The target is a bacterial DUF3788 domain-containing protein, and the binder is a helical minibinder of 72 residues.

Target sequence: MTTENPERLIDKTETPTPERIEKHVGKRNYALWRALEEEIARRYPGVFEPDWLYGGKKHGWSLRYKKNRSFCTLIPEKNRFALCIVFGVEEQAKVETIKEELQPIVREQYDAAAVYHDGKWLLLGVSNKADLKDVLALLAIKRSPKIIK

Starting binder: MSEEAKEMLEELFDEYVDLFDYYKANGRPDEFFEMLIREMYQLADRLDEDDRDDFIEWAIFLIFELMRDVRQ

In silico complex, binder last:
């Protein structure tokens, strides 16, 4: 038996609804998911039109934020959710300037993230407000927010 | 990404998932990824330029997810 990814939403026939996402990730984690979506909309008004993409019966459904290039992708998982951010070479240099402000575990995950075709593929779990703060800081590297708190 | 490109991508990854498990279990994941990447580019060539780039970007993300699975 092979090691499997966290349980994903894999039913191809139904794009995830808020109710399905909440049931799957859990109420607390869904509040973080909604907070992230709301903060992205606040910081980048009118920029993204998030799109649900089905990636086959192993990966399942993901919600992708993209303008010209990928901004981030939210992945519902059993009792959590993950966020993928891909940093290009110039963005990686910018991340280095803020690394000391990130939680140690996030720095470790960033440093360990795989590099393919010069892109660094960071996958982070989000389970608390500190994680959300770090995610938003990392997303600001990819695109300067219009509004900063 | 157009609906046509989404359907092509969904079929590609649904079709190859059982094959992935076979190659992984037999210690041959590199052969699987070579096949998948080749097929991905062949499909991408059938799309217009905007869809092609978007399809490839998303497919690479999904290939990366499978590569993570191999490392686990």
């Amino acid at each position: 038996m092979t090691t499997e990814n966290p349980e994903r939403l894999i039913d191809k026939t139904e794009t995830p609804t808020p109710e399905r996402i909440e049931k799957h990730v859990g109420k607390r984690n869904y509040a973080l998911w909604r907070a992230l979506e709301e903060e992205i909309a606040r910081r980048y008004p009118g920029v993204f039109e998030p799109d649900w993409l089905y990636g086959g019966k192993k990966h399942g459904w993901s919600l992708r934020y993209k303008k010209n290039r990928s901004f981030c992708t939210l992945i519902p998982e059993k009792n959590r959710f993950a966020l993928c951010i891909v940093f290009g070479v110039e963005e990686q240099a910018k991340v280095e300037t803020i690394k000391e402000e990130l939680q140690p575990i996030v720095r470790e995950q960033y440093d360990a993230a795989a590099v393919y075709h010069d892109g660094k593929w960071l996958l982070l779990g989000v389970s608390n407000k500190a994680d959300l703060k770090d995610v938003l800081a990392l997303l600001a590297i990819k695109r300067s927010p219009k509004i900063i708190k | 990404m157009s609906e046509e490109a989404k359907e092509m991508l969904e079929e590609l990854f649904d079709e190859y998932v059982d094959l992935f498990d076979y190659y992984k279990a037999n210690g041959r994941p590199d052969e699987f990824f070579e096949m998948l990447i080749r097929e991905m580019y062949q499909l991408a060539d059938r799309l217009d330029e905007d869809d092609r780039d978007d399809f490839i970007e998303w497919a690479i993300f999904l290939i990366f997810e499978l590569m993570r699975d191999v490392r686990q």

The site is a face of beta strands bordered by loops. On the target, the strands present L53, Y54, R64, I75, C84, W121 and L123, while a loop running from G55 to H59 carries the lysines K57 and K58. The binder meets this surface mainly with helices 1 and 3. All structures and binding changes here are computational predictions, not experimental observations. Each design is compared with the template, the best design up to that point.

## Design 1: D53F

D53F is predicted to be neutral. Neither aspartate nor phenylalanine at this helix 3 position makes a lasting contact with the target, so the starting binder remains the template.

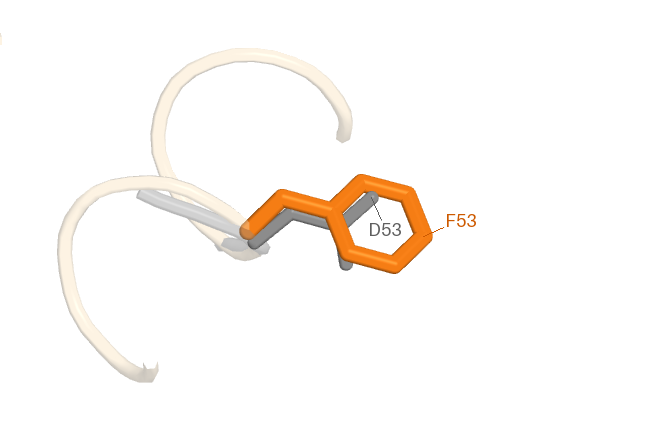
Binder mutation D53F, with no target residue near enough to draw; in the close-ups, old side chains are gray, new ones orange and target residues blue. Dashes in these pictures mark polar contacts in a single prediction; the text counts only contacts that most of the models share.

## Design 2: M1V

M1V ranks lower. Methionine, in the binder's N-terminal loop, rests against the target's L53, and so does valine. The shorter, branched side chain may fit less well, but the contacts alone do not explain the drop.

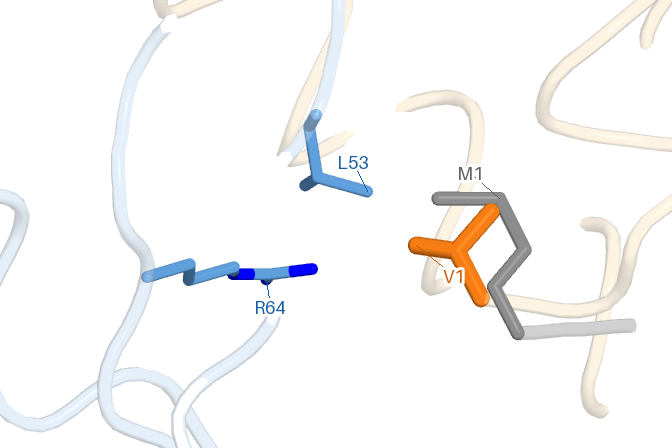
M1V beside target residues L53 and R64.

## Design 3: W58S/Q72S

Together, W58S/Q72S are predicted to be deleterious. W58, on helix 3, spreads over the target's L53, S62, R64 and T73, whereas serine offers just a hydrogen bond to R64. The binder's C-terminal Q72 only grazes the target's E4, and S72 has no regular partner. Losing the indole's broad surface is the likelier cause, although the pair cannot be separated here.

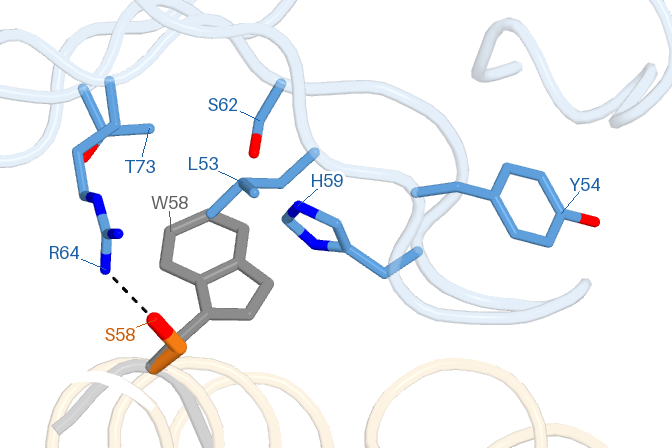
W58S among target residues L53, Y54, H59, S62, R64 and T73.

## Design 4: F13T

The F13T design ranks lower. F13, on helix 1, just brushes the target's G55 and G56, and threonine actually settles against G55. Elsewhere, however, binder V17 loses target K57, and binder D69 loses its salt bridge to target K58. The phenyl ring may help position the helices against this loop.

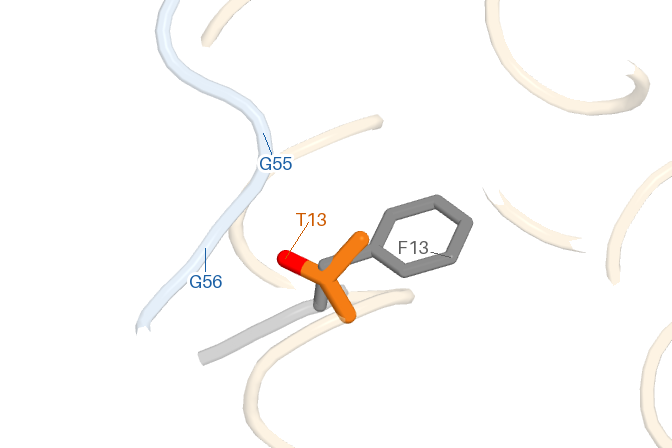
F13T next to the target's G55 and G56.

## Design 5: W58N

On its own, W58N is predicted to be deleterious. Asparagine still touches the target's L53 and hydrogen-bonds to R64, but gives up S62 and T73. Around target L53, binder L9 moves in as M1 and K6 fall away. A small polar group seems a poor substitute for a large ring lying across the strands, even with an added hydrogen bond.

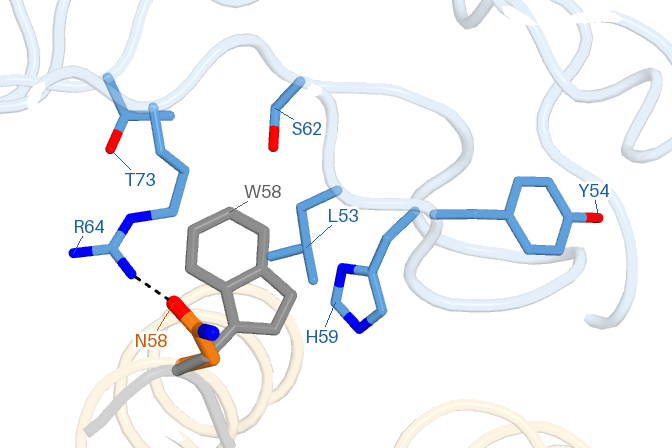
W58N with target residues L53, Y54, H59, S62, R64 and T73.

## Design 6: K24D

K24D leaves the ranking essentially unchanged. Neither side chain at this helix 1 position engages the target consistently, which probably explains why the charge can be reversed. The mutation is not kept.

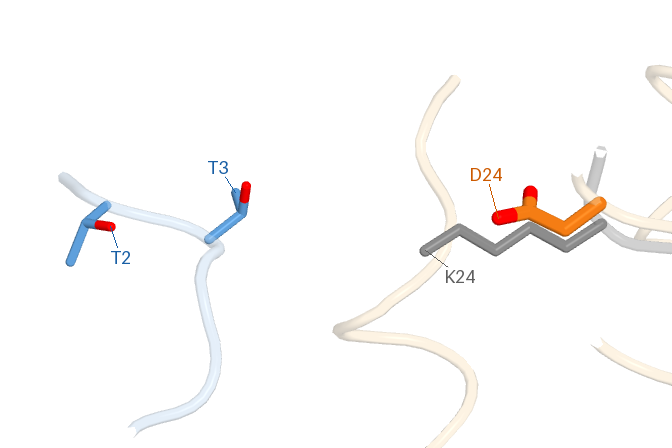
K24D and the target's T2 and T3.

## Design 7: D14I

With D14I, the design ranks lower. D14, on helix 1, forms a salt bridge with the target's K12, lies against G56 and hydrogen-bonds to the backbone of K57. Isoleucine can make neither polar interaction and finds no replacement, and binder V17 also slips off K57. The carboxylate appears to tether the helix to this basic loop.

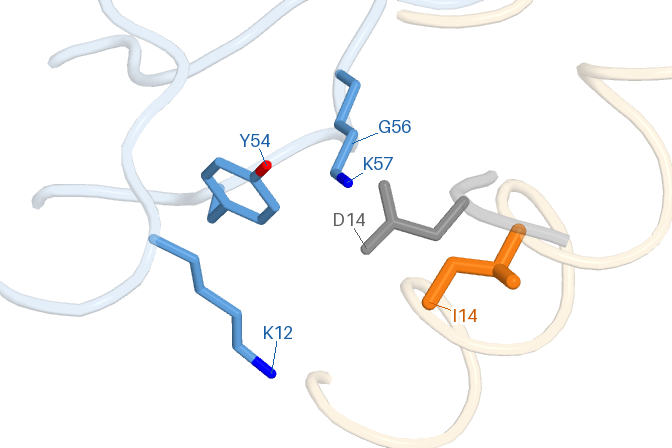
D14I near target residues K12, Y54, G56 and K57.

## Design 8: V17F

V17F is predicted to be deleterious. Valine, a turn further along helix 1, nestles against the target's K57 and K58. Phenylalanine keeps K58 but exchanges K57 for G56, suggesting that a compact side chain fits these lysines better.

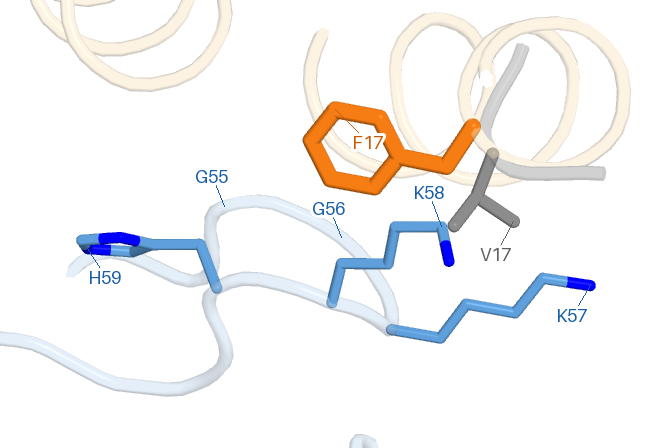
V17F against the target loop from G55 to H59.

## Design 9: E10R

E10R ranks far lower. Glutamate on helix 1 leans on the target's Y54, but with arginine the complex cannot be modelled reliably, so there are no new contacts to read. A positive charge near the target's K12 is a plausible problem, as is the extra length.

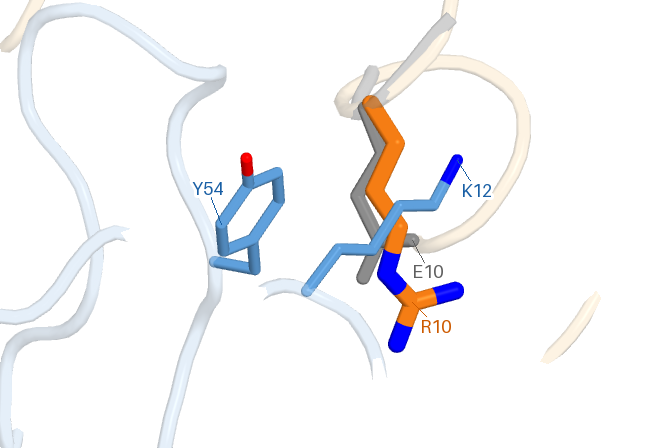
E10R, overlaid on the template's pose, with target residues K12 and Y54.

## Design 10: F13P

The prediction for F13P is deleterious. Proline only skims the target's G55, and the binder shifts: its F33 and I37 reach target Y116 and H117, while D14 and V17 let go of target K57. Proline may distort helix 1, but threonine also loosened the hold on K57, so losing the phenyl ring could be the shared cause.

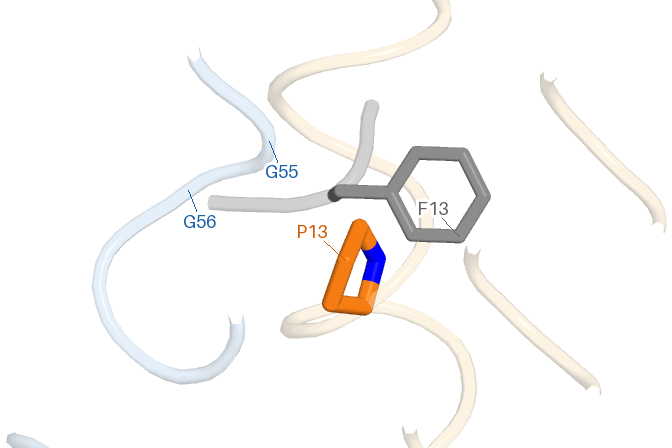
F13P beside the target's G55 and G56.

## Design 11: F61V

F61V ranks higher and becomes the template. F61, on helix 3, contacts the target's H59, C84 and W121. Valine keeps C84 and W121 but releases H59, which binder F13 now reaches. Binder D14 also closes against target K57, and binder I37 meets target Y116. The smaller hydrophobic side chain may let the whole binder sit more snugly.

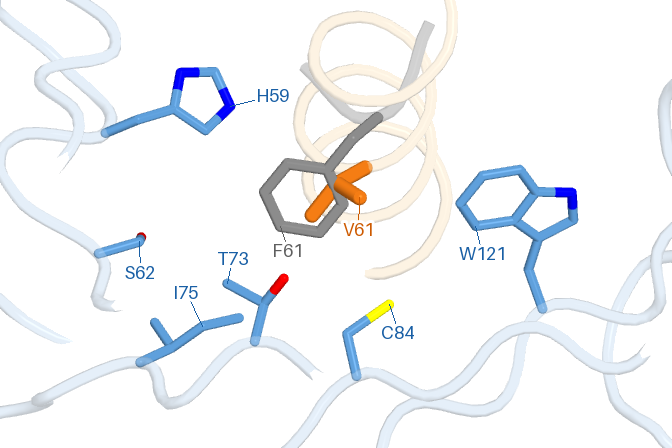
F61V among target residues H59, S62, T73, I75, C84 and W121.

## Design 12: E65L

Added to F61V, E65L is predicted to be beneficial. The helix 3 glutamate forms a salt bridge with the target's R8 while lying against H59 and I75. Leucine touches the same residues and extends to L123, although the salt bridge goes, as does binder E57's hydrogen bond to the backbone of target S70. Covering I75 and L123 with a nonpolar side chain apparently outweighs these losses, and E65L joins the template.

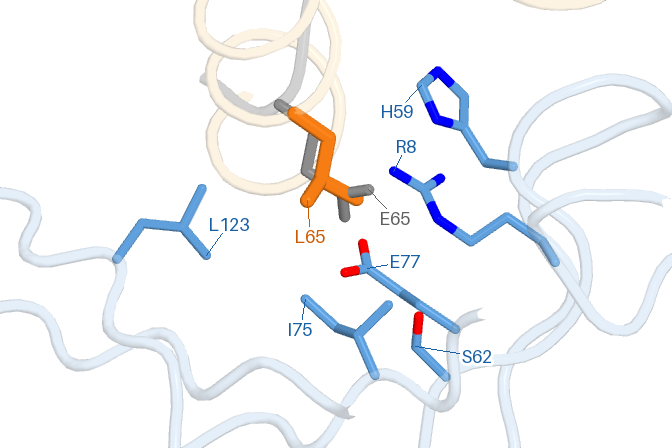
E65L with target residues R8, H59, S62, I75, E77 and L123.

## Design 13: F64H/L66F

The helix 3 pair F64H/L66F ranks higher, and both are carried forward. In the template, F64 touches the target's A114 and W121, whereas histidine sits against Y116 and W121. L66 contacts target K58 and H59, and phenylalanine keeps only H59. Binder E57 regains its hydrogen bond to target S70, while binder F13 and F20 lose target H59 and K58, respectively. Both new rings have aromatic partners, which may help, but neither mutation can be credited alone.

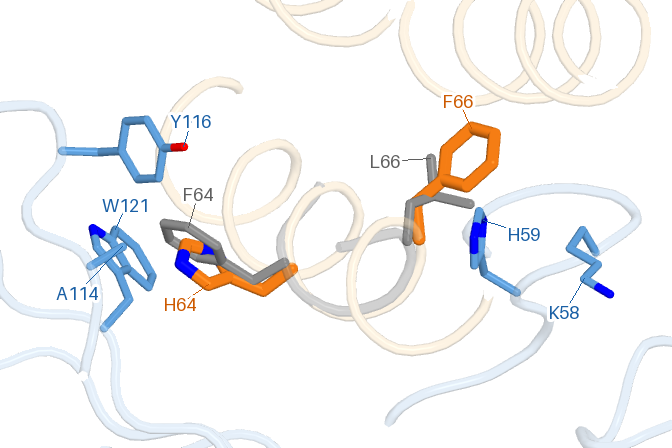
F64H/L66F near target residues K58, H59, A114, Y116 and W121.

## Design 14: F33L

F33L ranks below the new template. Neither residue at this helix 2 position holds a contact with the target, yet helix 3 adjusts: binder D69 switches its salt bridge from target R8 to K58, and binder L65 and F66 pick up target H59 and K58, respectively. The contacts offer no clear explanation, though altered packing within the binder is possible.

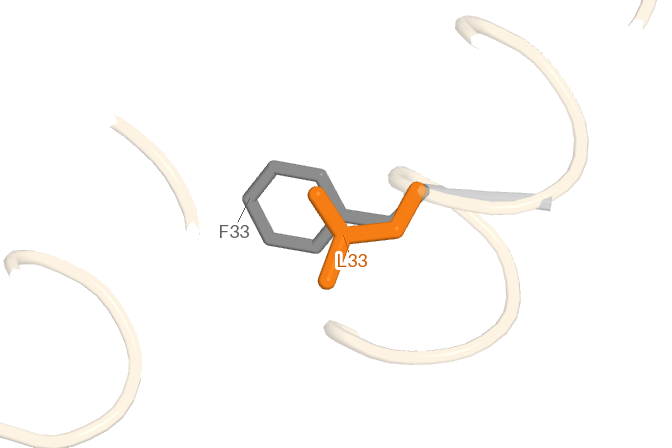
F33L, with no target residue close enough to show.

## Design 15: E10V/W58F

E10V/W58F is predicted to be strongly deleterious. In this template, E10 touches the target's Y54 and forms a salt bridge with K12, while W58 covers target L53, G55 and S62. The variant has no dependable placement on the target. It removes a charge pair and shrinks a large ring at once, so either or both could be responsible.

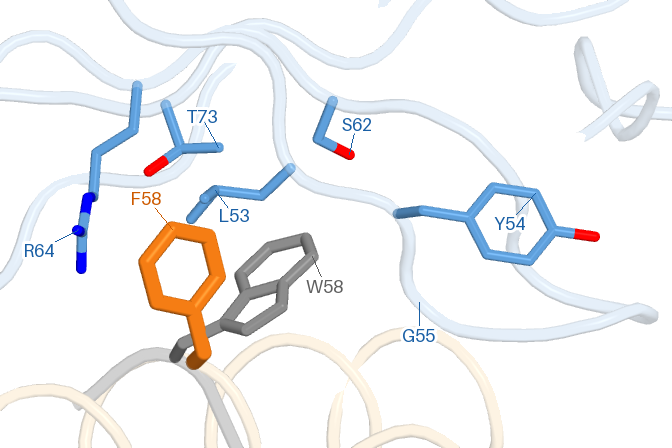
W58F, overlaid on the template's pose, with target residues L53, Y54, G55, S62, R64 and T73.

## Design 16: D14H

D14H ranks far lower. Aspartate lies against the target's K57 and hydrogen-bonds to its backbone, whereas histidine makes no persistent contact. Binder D18 also loses its salt bridge to K57, though binder F13 regains target H59. As with isoleucine, the loop seems to miss a short, negatively charged hydrogen-bond acceptor.

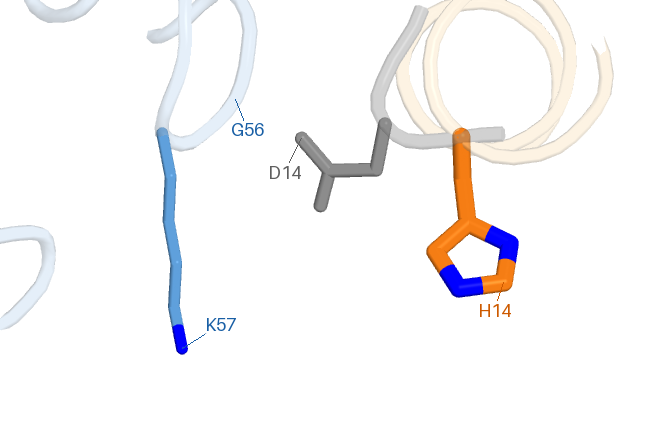
D14H beside the target's G56 and K57.

## What the target wants

The best design overall is design 13, which carries F61V/F64H/E65L/L66F. It ranks far higher than the starting binder, and its interface is predicted with confidence.

Final binder: MSEEAKEMLEELFDEYVDLFDYYKANGRPDEFFEMLIREMYQLADRLDEDDRDDFIEWAIVLIHLFMRDVRQ

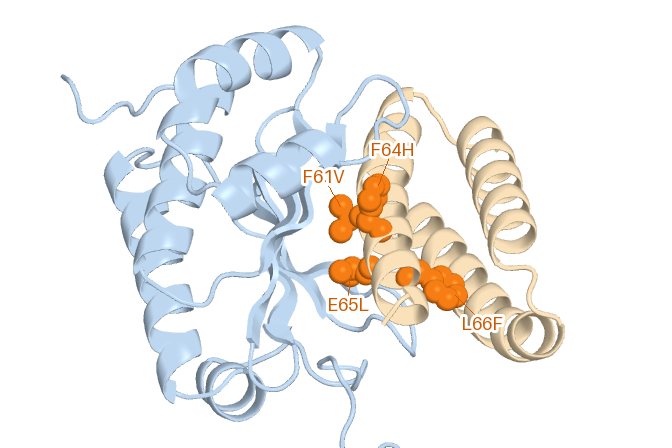
The final complex, with the target in pale blue, the binder in pale orange and the side chains that differ from the start as orange spheres.

On helix 3, the predictions favor a largely hydrophobic face fitted to the strands: tryptophan at 58 over the target's L53 and S62, a compact valine at 61 against C84 and W121, and leucine at 65 on I75 and L123. Histidine at 64 and phenylalanine at 66 are favored as a pair, beside target Y116, W121 and H59. Around this face, binder D54, E57 and D69 form salt bridges with target R64, R69 and R8, respectively, although these positions were not varied.

On helix 1, the predictions favor acidic and compact side chains along the lysine-rich edge: glutamate at 10 by the target's K12 and Y54, aspartate at 14 on the backbone of K57, and valine at 17 against K57 and K58.

They argue against small polar residues at binder position 58, arginine at 10, replacing the aspartate at 14 and adding bulk at 17. Binder M1, F13 and F33 are also best kept despite little or no direct contact in the final model, whereas positions 24 and 53 tolerate the changes tried.